# Editing a nanobody against ribosomal protein uL23

The target was large ribosomal subunit protein uL23 from the Patescibacteria group.

Target sequence: MNSVLKKPILTEKTMQLASRGVFTFEVDAQADKRRIAGSVAGMYKVSVREVRTVIMHGKSRRTGKRRSVIRKPDWKKAFVRLADGQTIDAFQIGQADEKK

Starting nanobody, numbered sequentially along the chain: EVQLVESGGGTVQPGGSLRLSCEVSGTTVEFHNMGWDRQAPGKQRELVATILVWGRTNYADSVKGRFAISRDKDKNTVYLEMNNLKPEDTAVYYCDVSVGGSSYGGSEKSWGQGTQVTVSS

Folding the sequences together gives this model.
């Protein structure tokens, strides 16, 4: 699958970042910043100013089989800054009226 | 390019039910806020229902309790279940997607071609 973007990360913290023009996504662990920027720009029709990435290491957790511990796969988080004045509606709490 | 194709409309008697479908291509329904609008002859287009990426749903007062919006990510499709239909529900129904991002401070919606719903005795 060519999909670079796996899902938007929507939490109280990431919504605060969105109000400052930074939008947070889970992305393909092998995607570089250039591919991430292109995918966001194409998906949402926006201009990307900057991409920062962090590798998130899988958390250990208890399975249903007592004392068994499995480690989830690593995943990549991307912080995507858009050009001034641009937004992504998915990160807003409500649907805005269109003024066209 | 995002494309939306509505289907499921038709003619039904008052009190009847219909389920509208909106097949989406060019994007993934889970990445955008989506909804249904309708426009009756001689009236302004009005928002009927929305489903947010967060999963929250909202409805116009005139349809609350009678209509239900949902989505199926595996089929990349959004549905509008319409129950207890009334003559005032007669309209062309449009599926919409809110594409984020605008250089001038607003988001754009994309709509499909619409599907006619007619409620008459």
């Amino acid at each position: 699958m060519n999909s670079v973007l796996k899902k938007p990360i929507l939490t109280e913290k990431t919504m605060q970042l969105a109000s400052r023009g930074v939008f947070t996504f889970e992305v393909d662990a092998q995607a570089d910043k250039r591919r991430i920027a292109g995918s966001v720009a194409g998906m949402y029709k926006v201009s990307v100013r900057e991409v920062r990435t962090v590798i998130m290491h899988g958390k250990s957790r208890r399975t249903g089989k007592r004392r068994s511990v499995i480690r989830k796969p690593d995943w990549k988080k991307a912080f995507v800054r858009l050009a001034d004045g641009q937004t992504i509606d998915a990160f807003q709490i409500g649907q805005a009226d269109e003024k066209k | 390019e995002v494309q939306l194709v509505e289907s499921g409309g038709g003619t039904v008697q008052p009190g009847g039910s219909l389920r509208l479908s909106c097949e989406v291509s060019g994007t993934t329904v889970e990445f955008h806020n989506m909804g249904w609008d309708r426009q009756a002859p001689g009236k302004q287009r009005e928002l009927v229902a929305t489903i947010l990426v967060w999963g929250r749903t909202n409805y116009a007062d005139s349809v609350k309790g009678r209509f239900a919006i949902s989505r199926d990510k595996d089929k990349n499709t959004v549905y509008l279940e319409m129950n207890n239909l009334k003559p005032e529900d007669t309209a062309v129904y449009y599926c919409d997607v809110s594409v984020g991002g605008s250089s001038y401070g607003g988001s754009e919606k994309s709509w499909g071609q619409g599907t006619q719903v007619t409620v008459s005795s």

All structures and effects on binding here are computed estimates, and none was measured.

## Step 1: Positions 31 and 100

Editing the binder's Phe31 to Lys and Gly100 to Ile lowered predicted affinity. In CDR1, Phe31 had rested against target Leu5, Lys6, Lys7, Pro8 and Met43, with a backbone hydrogen bond to Tyr44. Gly100, in CDR3, had only grazed the target. The variant could not be placed reliably, perhaps through losing the ring or crowding CDR3.

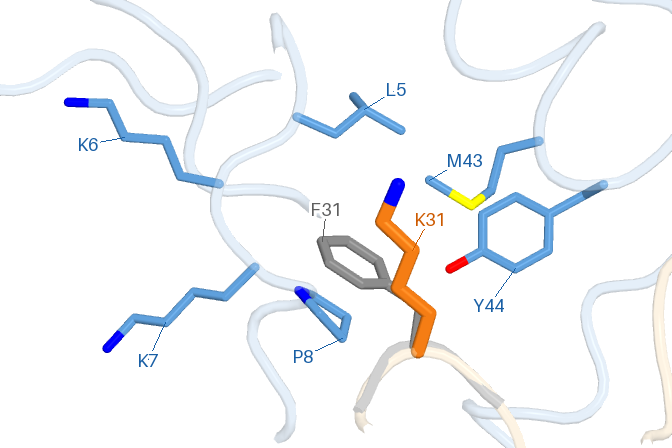
Phe31 to Lys near target Leu5 to Pro8, Met43 and Tyr44, with old side chains gray, new ones orange and target residues blue. These views use one predicted model apiece and draw its polar contacts as dashes; the description keeps to bonds found in a majority of the models.

## Step 2: Positions 101 and 109

Gly101 to Asn with Lys109 to Tyr, both in CDR3, came out behind in the prediction. Gly101 had formed a backbone-to-backbone hydrogen bond with target Thr87, while Lys109 was peripheral. The variant's binding arrangement was uncertain, leaving the cause unexplained.

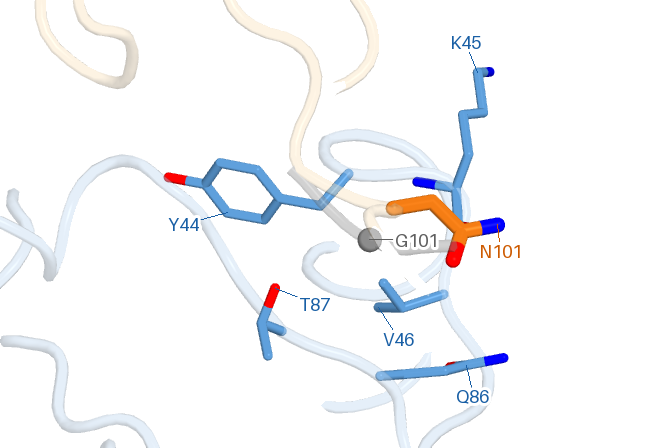
Gly101 to Asn near target Tyr44 to Val46, Gln86 and Thr87.

## Step 3: Positions 99 and 103

Predicted affinity rose with Val99 to Ile and Ser103 to Lys, and this variant became the running best. Both CDR3 positions had made only faint contact. In a shifted pose, the larger Ile99 settled against target Tyr44, Lys103 lay against target Gly85, and binder Ser102 and Lys103 hydrogen-bonded to Gly85's backbone. Either edit may have anchored the loop.

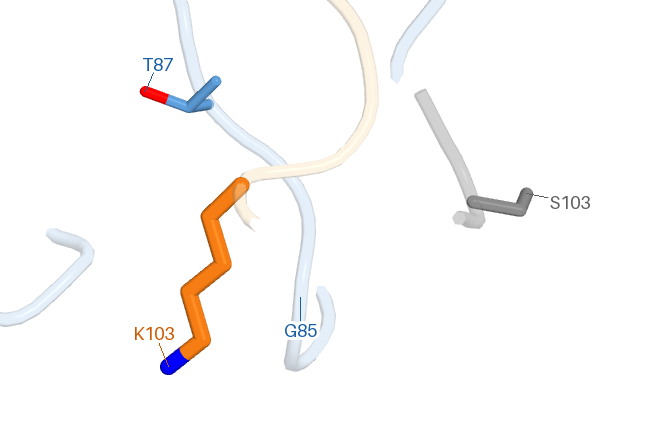
Ser103 to Lys near target Gly85 and Thr87.

## Step 4: Positions 53 and 99

Val53 to Leu with Ile99 to Val was expected to hurt. In CDR2, Leu53 added target Pro8 to the existing contacts with Leu10 and Ala90. However, Val99 only brushed target Tyr44, and binder His32 lost its packing against target Met43. Weaker contact with that helix plausibly outweighed the gain.

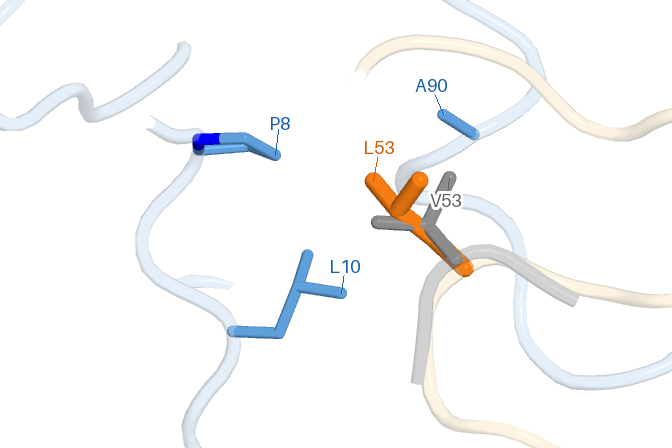
Val53 to Leu near target Pro8, Leu10 and Ala90.

## Step 5: Positions 31 and 33

With Phe31 to Tyr and Asn33 to Trp, the binder was predicted to bind far more weakly, and no dependable pose emerged. Asn33 had hydrogen-bonded to the backbone of target Asp89, a bond that bulky tryptophan might not reproduce. Tyrosine also brought a polar hydroxyl to Phe31's largely nonpolar contacts.

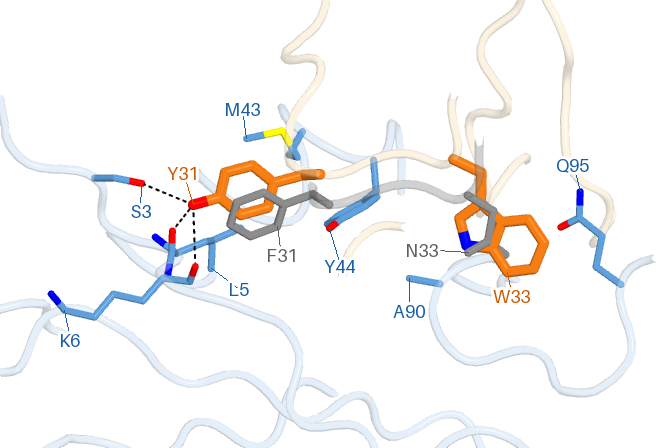
Phe31 to Tyr and Asn33 to Trp near target Leu5, Lys6, Met43, Tyr44 and Ala90.

## Step 6: Positions 100 and 107

Predicted affinity fell with Gly100 to Leu and Ser107 to Ala. Both original residues had skimmed target Asp89, and Gly100 also Tyr44 and Thr87. The variant's placement was doubtful, which, as in step 1, could mean that position 100 had little room.

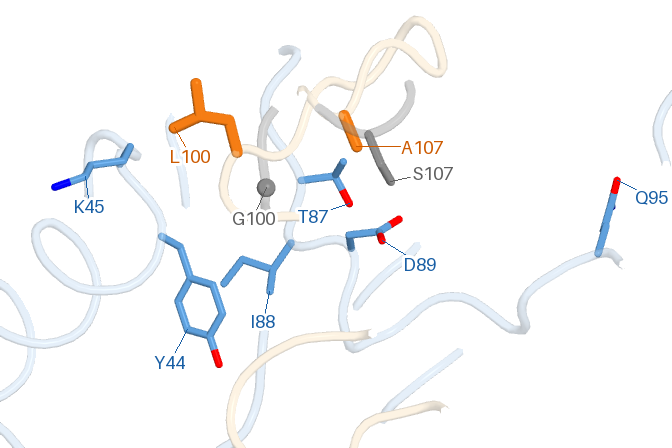
Gly100 to Leu and Ser107 to Ala near target Tyr44, Lys45 and Thr87 to Asp89.

## Step 7: Positions 54 and 56

Trp54 to Asp and Arg56 to Leu left predicted affinity about level, so neither was kept. Trp54 had covered target Leu10, Met15 and Ile93, whereas Asp54 hardly reached this hydrophobic patch. Position 56 made no consistent contact either way. The large ring therefore seemed dispensable.

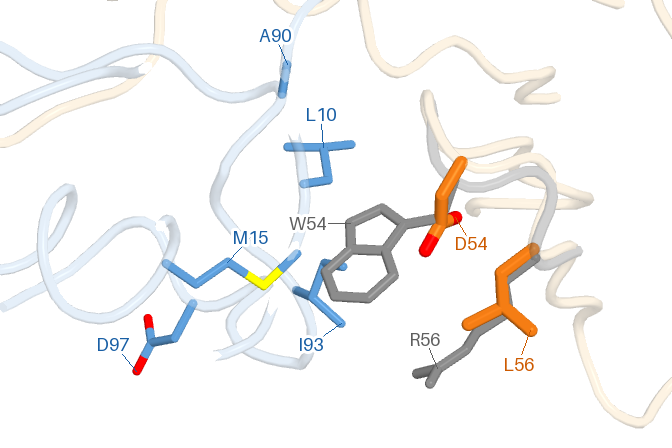
Trp54 to Asp and Arg56 to Leu near target Leu10, Met15, Ala90 and Ile93.

## Step 8: Positions 27 and 98

Thr27 to Ile with Ser98 to Gln came out far behind in the prediction. Thr27 had been at the fringe of target Met43, and Ser98 had sat against target Asp89. Without a trustworthy pose, the contacts could not explain the drop.

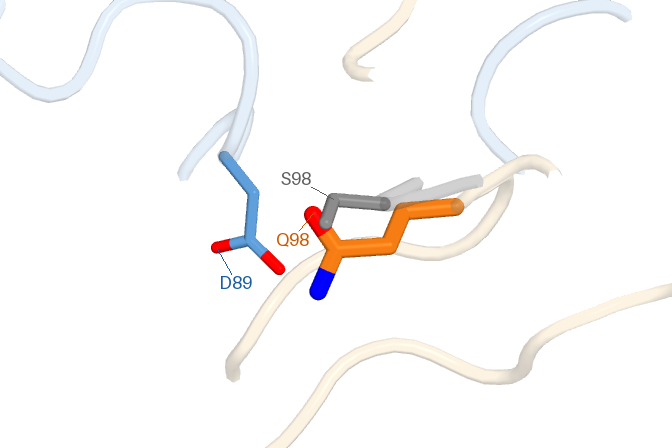
Ser98 to Gln near target Asp89.

## Step 9: Position 98

Ser98 to Phe alone was expected to hurt. The ring made no steady target contact, giving up serine's contact with Asp89. Binder Glu108 gained a salt bridge with target Lys45, but binder Ser102 and Lys103 lost their hydrogen bonds to target Gly85. In this version of CDR3, the ring apparently disturbed the loop.

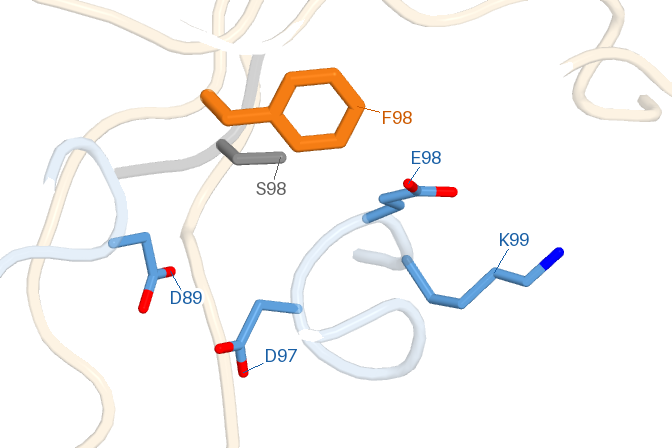
Ser98 to Phe near target Asp89 and Asp97 to Lys99.

## Step 10: Positions 54 and 102

Trp54 to His with Ser102 to Thr was predicted to bind more tightly and became the running best. Of tryptophan's target contacts, His54 kept only Leu10. Thr102 lost the hydrogen bond to target Gly85 and merely grazed that loop. These reduced contacts did not account for the gain.

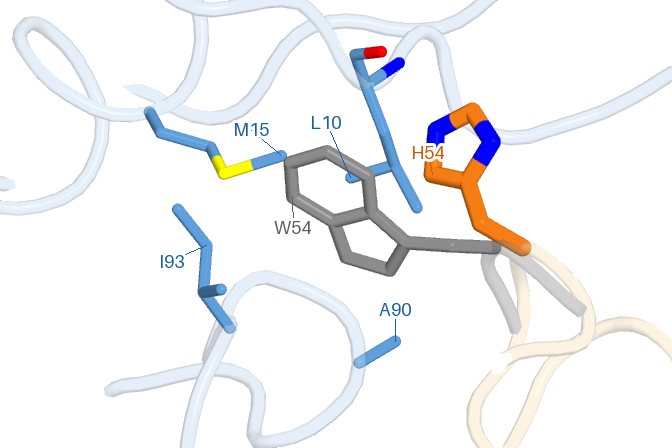
Trp54 to His near target Leu10, Met15, Ala90 and Ile93.

## Step 11: Positions 31 and 56

Phe31 to Leu and Arg56 to Pro lowered predicted affinity. The pose shifted, and Leu31 kept its backbone bond to target Tyr44 but no longer packed against Lys6, Pro8 or Tyr44. Leucine probably covered this surface less well than a flat ring, although Pro56, still without steady contact, could have altered CDR2.

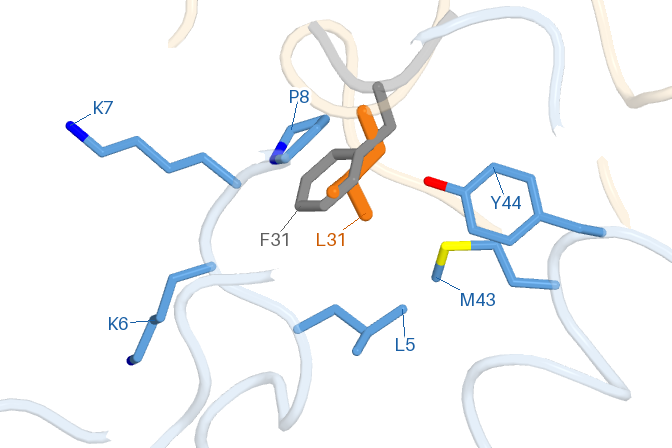
Phe31 to Leu near target Leu5 to Pro8, Met43 and Tyr44.

## Step 12: Position 101

Gly101 to Lys, on its own, came out ahead in the prediction and was carried forward. Lys101 retained the backbone pairing with target Thr87, added further hydrogen bonding there and lay along Gln86 and Thr87. As the pose shifted, the backbones of binder Ile99 and Gly100 bonded to target Asp89, Thr102 met target Lys45, and Lys103 left target Gly85. The long side chain seemed to help seat CDR3 along the target loop.

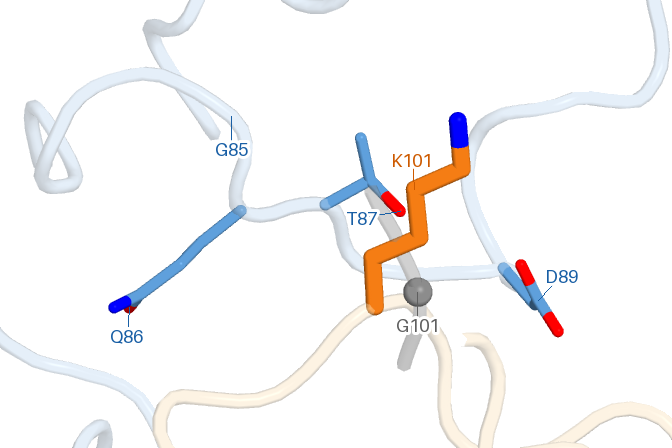
Gly101 to Lys near target Gly85 to Thr87 and Asp89.

## Step 13: Positions 32 and 98

His32 to Trp with Ser98 to Phe raised predicted affinity, giving a new running best. Trp32 offered a broader ring to the same target residues, Met43 and Tyr44. Unlike in step 9, Phe98 rested against target Asp89, perhaps because CDR3 now sat differently. Binder Asn33 gained another hydrogen bond to Asp89, while Gly100 lost its own. Neither edit could be credited alone.

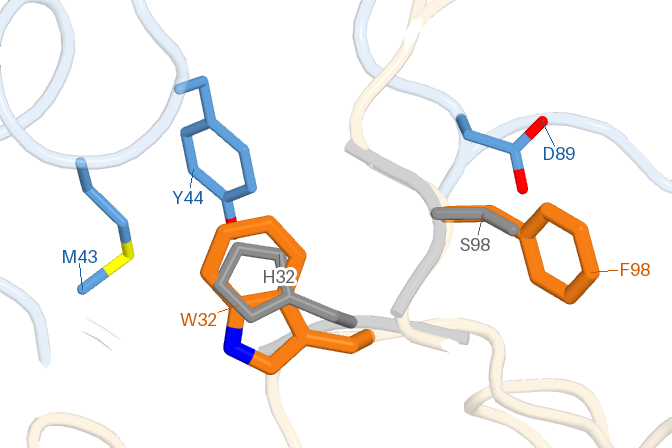
His32 to Trp and Ser98 to Phe near target Met43, Tyr44 and Asp89.

## Step 14: Positions 33 and 100

Predicted affinity fell sharply with Asn33 to Phe and Gly100 to His, and the variant had no convincing pose. Phenylalanine's side chain could not replace Asn33's hydrogen bonds to target Asp89. Histidine added bulk where glycine had just skirted target Thr87 and Asp89. Either could have been responsible.

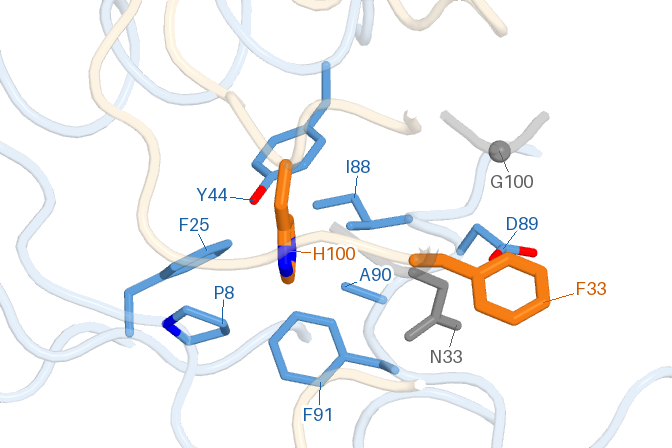
Asn33 to Phe and Gly100 to His near target Pro8, Phe25, Tyr44 and Ile88 to Phe91.

## Step 15: Positions 101 and 102

The reversions Lys101 to Gly and Thr102 to Ser were expected to hurt badly. Lys101 had lain along target Gln86 and Thr87, and Thr102 against target Lys45. With both shortened, the binder could not be positioned with confidence, suggesting that CDR3 now depended on one or both.

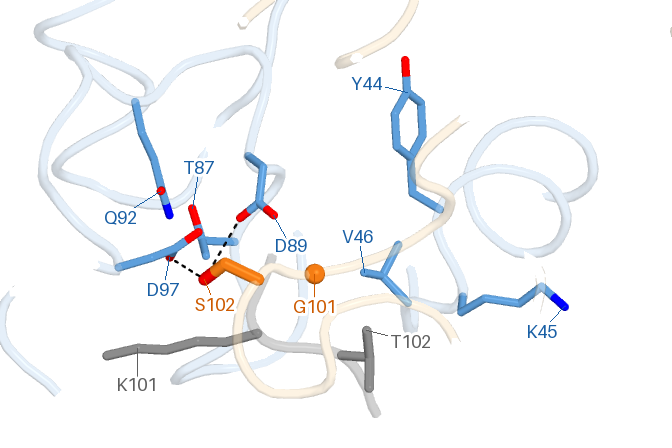
Lys101 to Gly and Thr102 to Ser near target Tyr44 to Val46, Thr87 and Asp89.

## Step 16: Positions 53 and 98

The variant carrying Val53 to Gly and Phe98 to Ser was predicted to bind more weakly. Glycine nearly abandoned target Leu10 and Ala90. Ser98 hydrogen-bonded to target Asp89, but binder Asn33 lost a bond there and Lys101 packed less against target Thr87. New contacts from binder Phe31 and His54 apparently did not compensate.

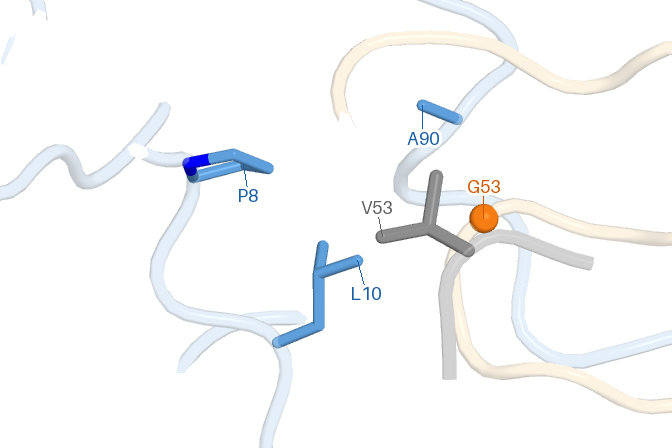
Val53 to Gly near target Pro8, Leu10 and Ala90.

## Step 17: Positions 31 and 102

Phe31 to Tyr with Thr102 to Pro came out behind in the prediction. Tyr31 hydrogen-bonded to the backbone of target Lys6 but lost Leu5, Met43 and the bond to Tyr44, as though its hydroxyl had drawn the ring aside. Pro102 stayed against target Lys45, although binder Glu108 lost its salt bridge there, and His54 gained target Ile93.

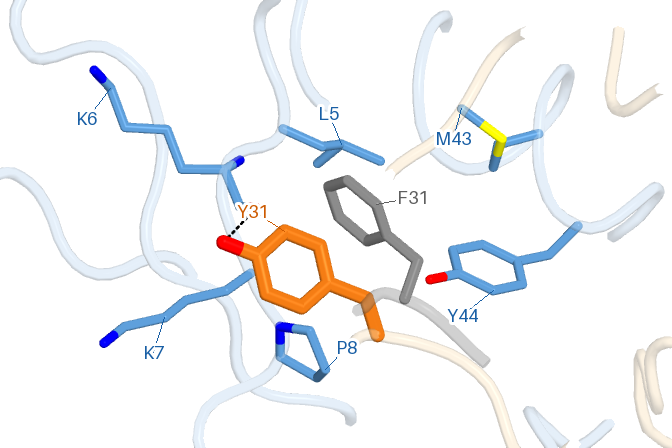
Phe31 to Tyr near target Leu5 to Pro8, Met43 and Tyr44.

## What the predictions favored

The best design overall came from step 13 and carried Trp32, His54, Phe98, Ile99, Lys101, Thr102 and Lys103. It came out far ahead of the start in the prediction, with a confidently modelled interface.

Final sequence: EVQLVESGGGTVQPGGSLRLSCEVSGTTVEFWNMGWDRQAPGKQRELVATILVHGRTNYADSVKGRFAISRDKDKNTVYLEMNNLKPEDTAVYYCDVFIGKTKYGGSEKSWGQGTQVTVSS

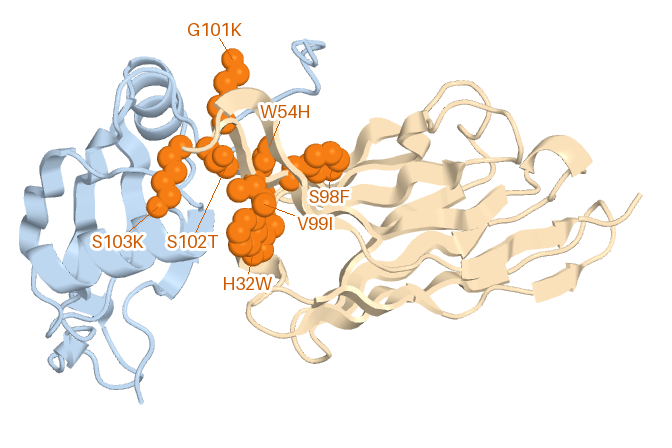
The final complex, with the target pale blue, the binder pale orange and side chains that differ from the start as orange spheres.

The predictions favored hydrophobic cover from the binder: Phe31 across target Leu5 to Pro8 and Met43, Trp32 and Ile99 at the helix bearing target Tyr44, and Val53 against target Leu10 and Ala90. Along the target's Gln86 to Asp89 loop, they favored small, polar Asn33, backbone pairing from Ile99 and Lys101, and the long lysine side chain at 101, the only gain isolated by a single edit. Binder Thr102, Lys103 and Tyr104 gathered around target Lys45, with acidic Glu108 supplying a salt bridge. Phe98 suited only the later CDR3, and position 54 did not need a large ring.

The predictions argued against replacing the binder's Phe31 or Val53, putting an aromatic ring at 33, enlarging Gly100, or shortening residues 99, 101 and 102. These warnings came from paired edits, so each remained an inference.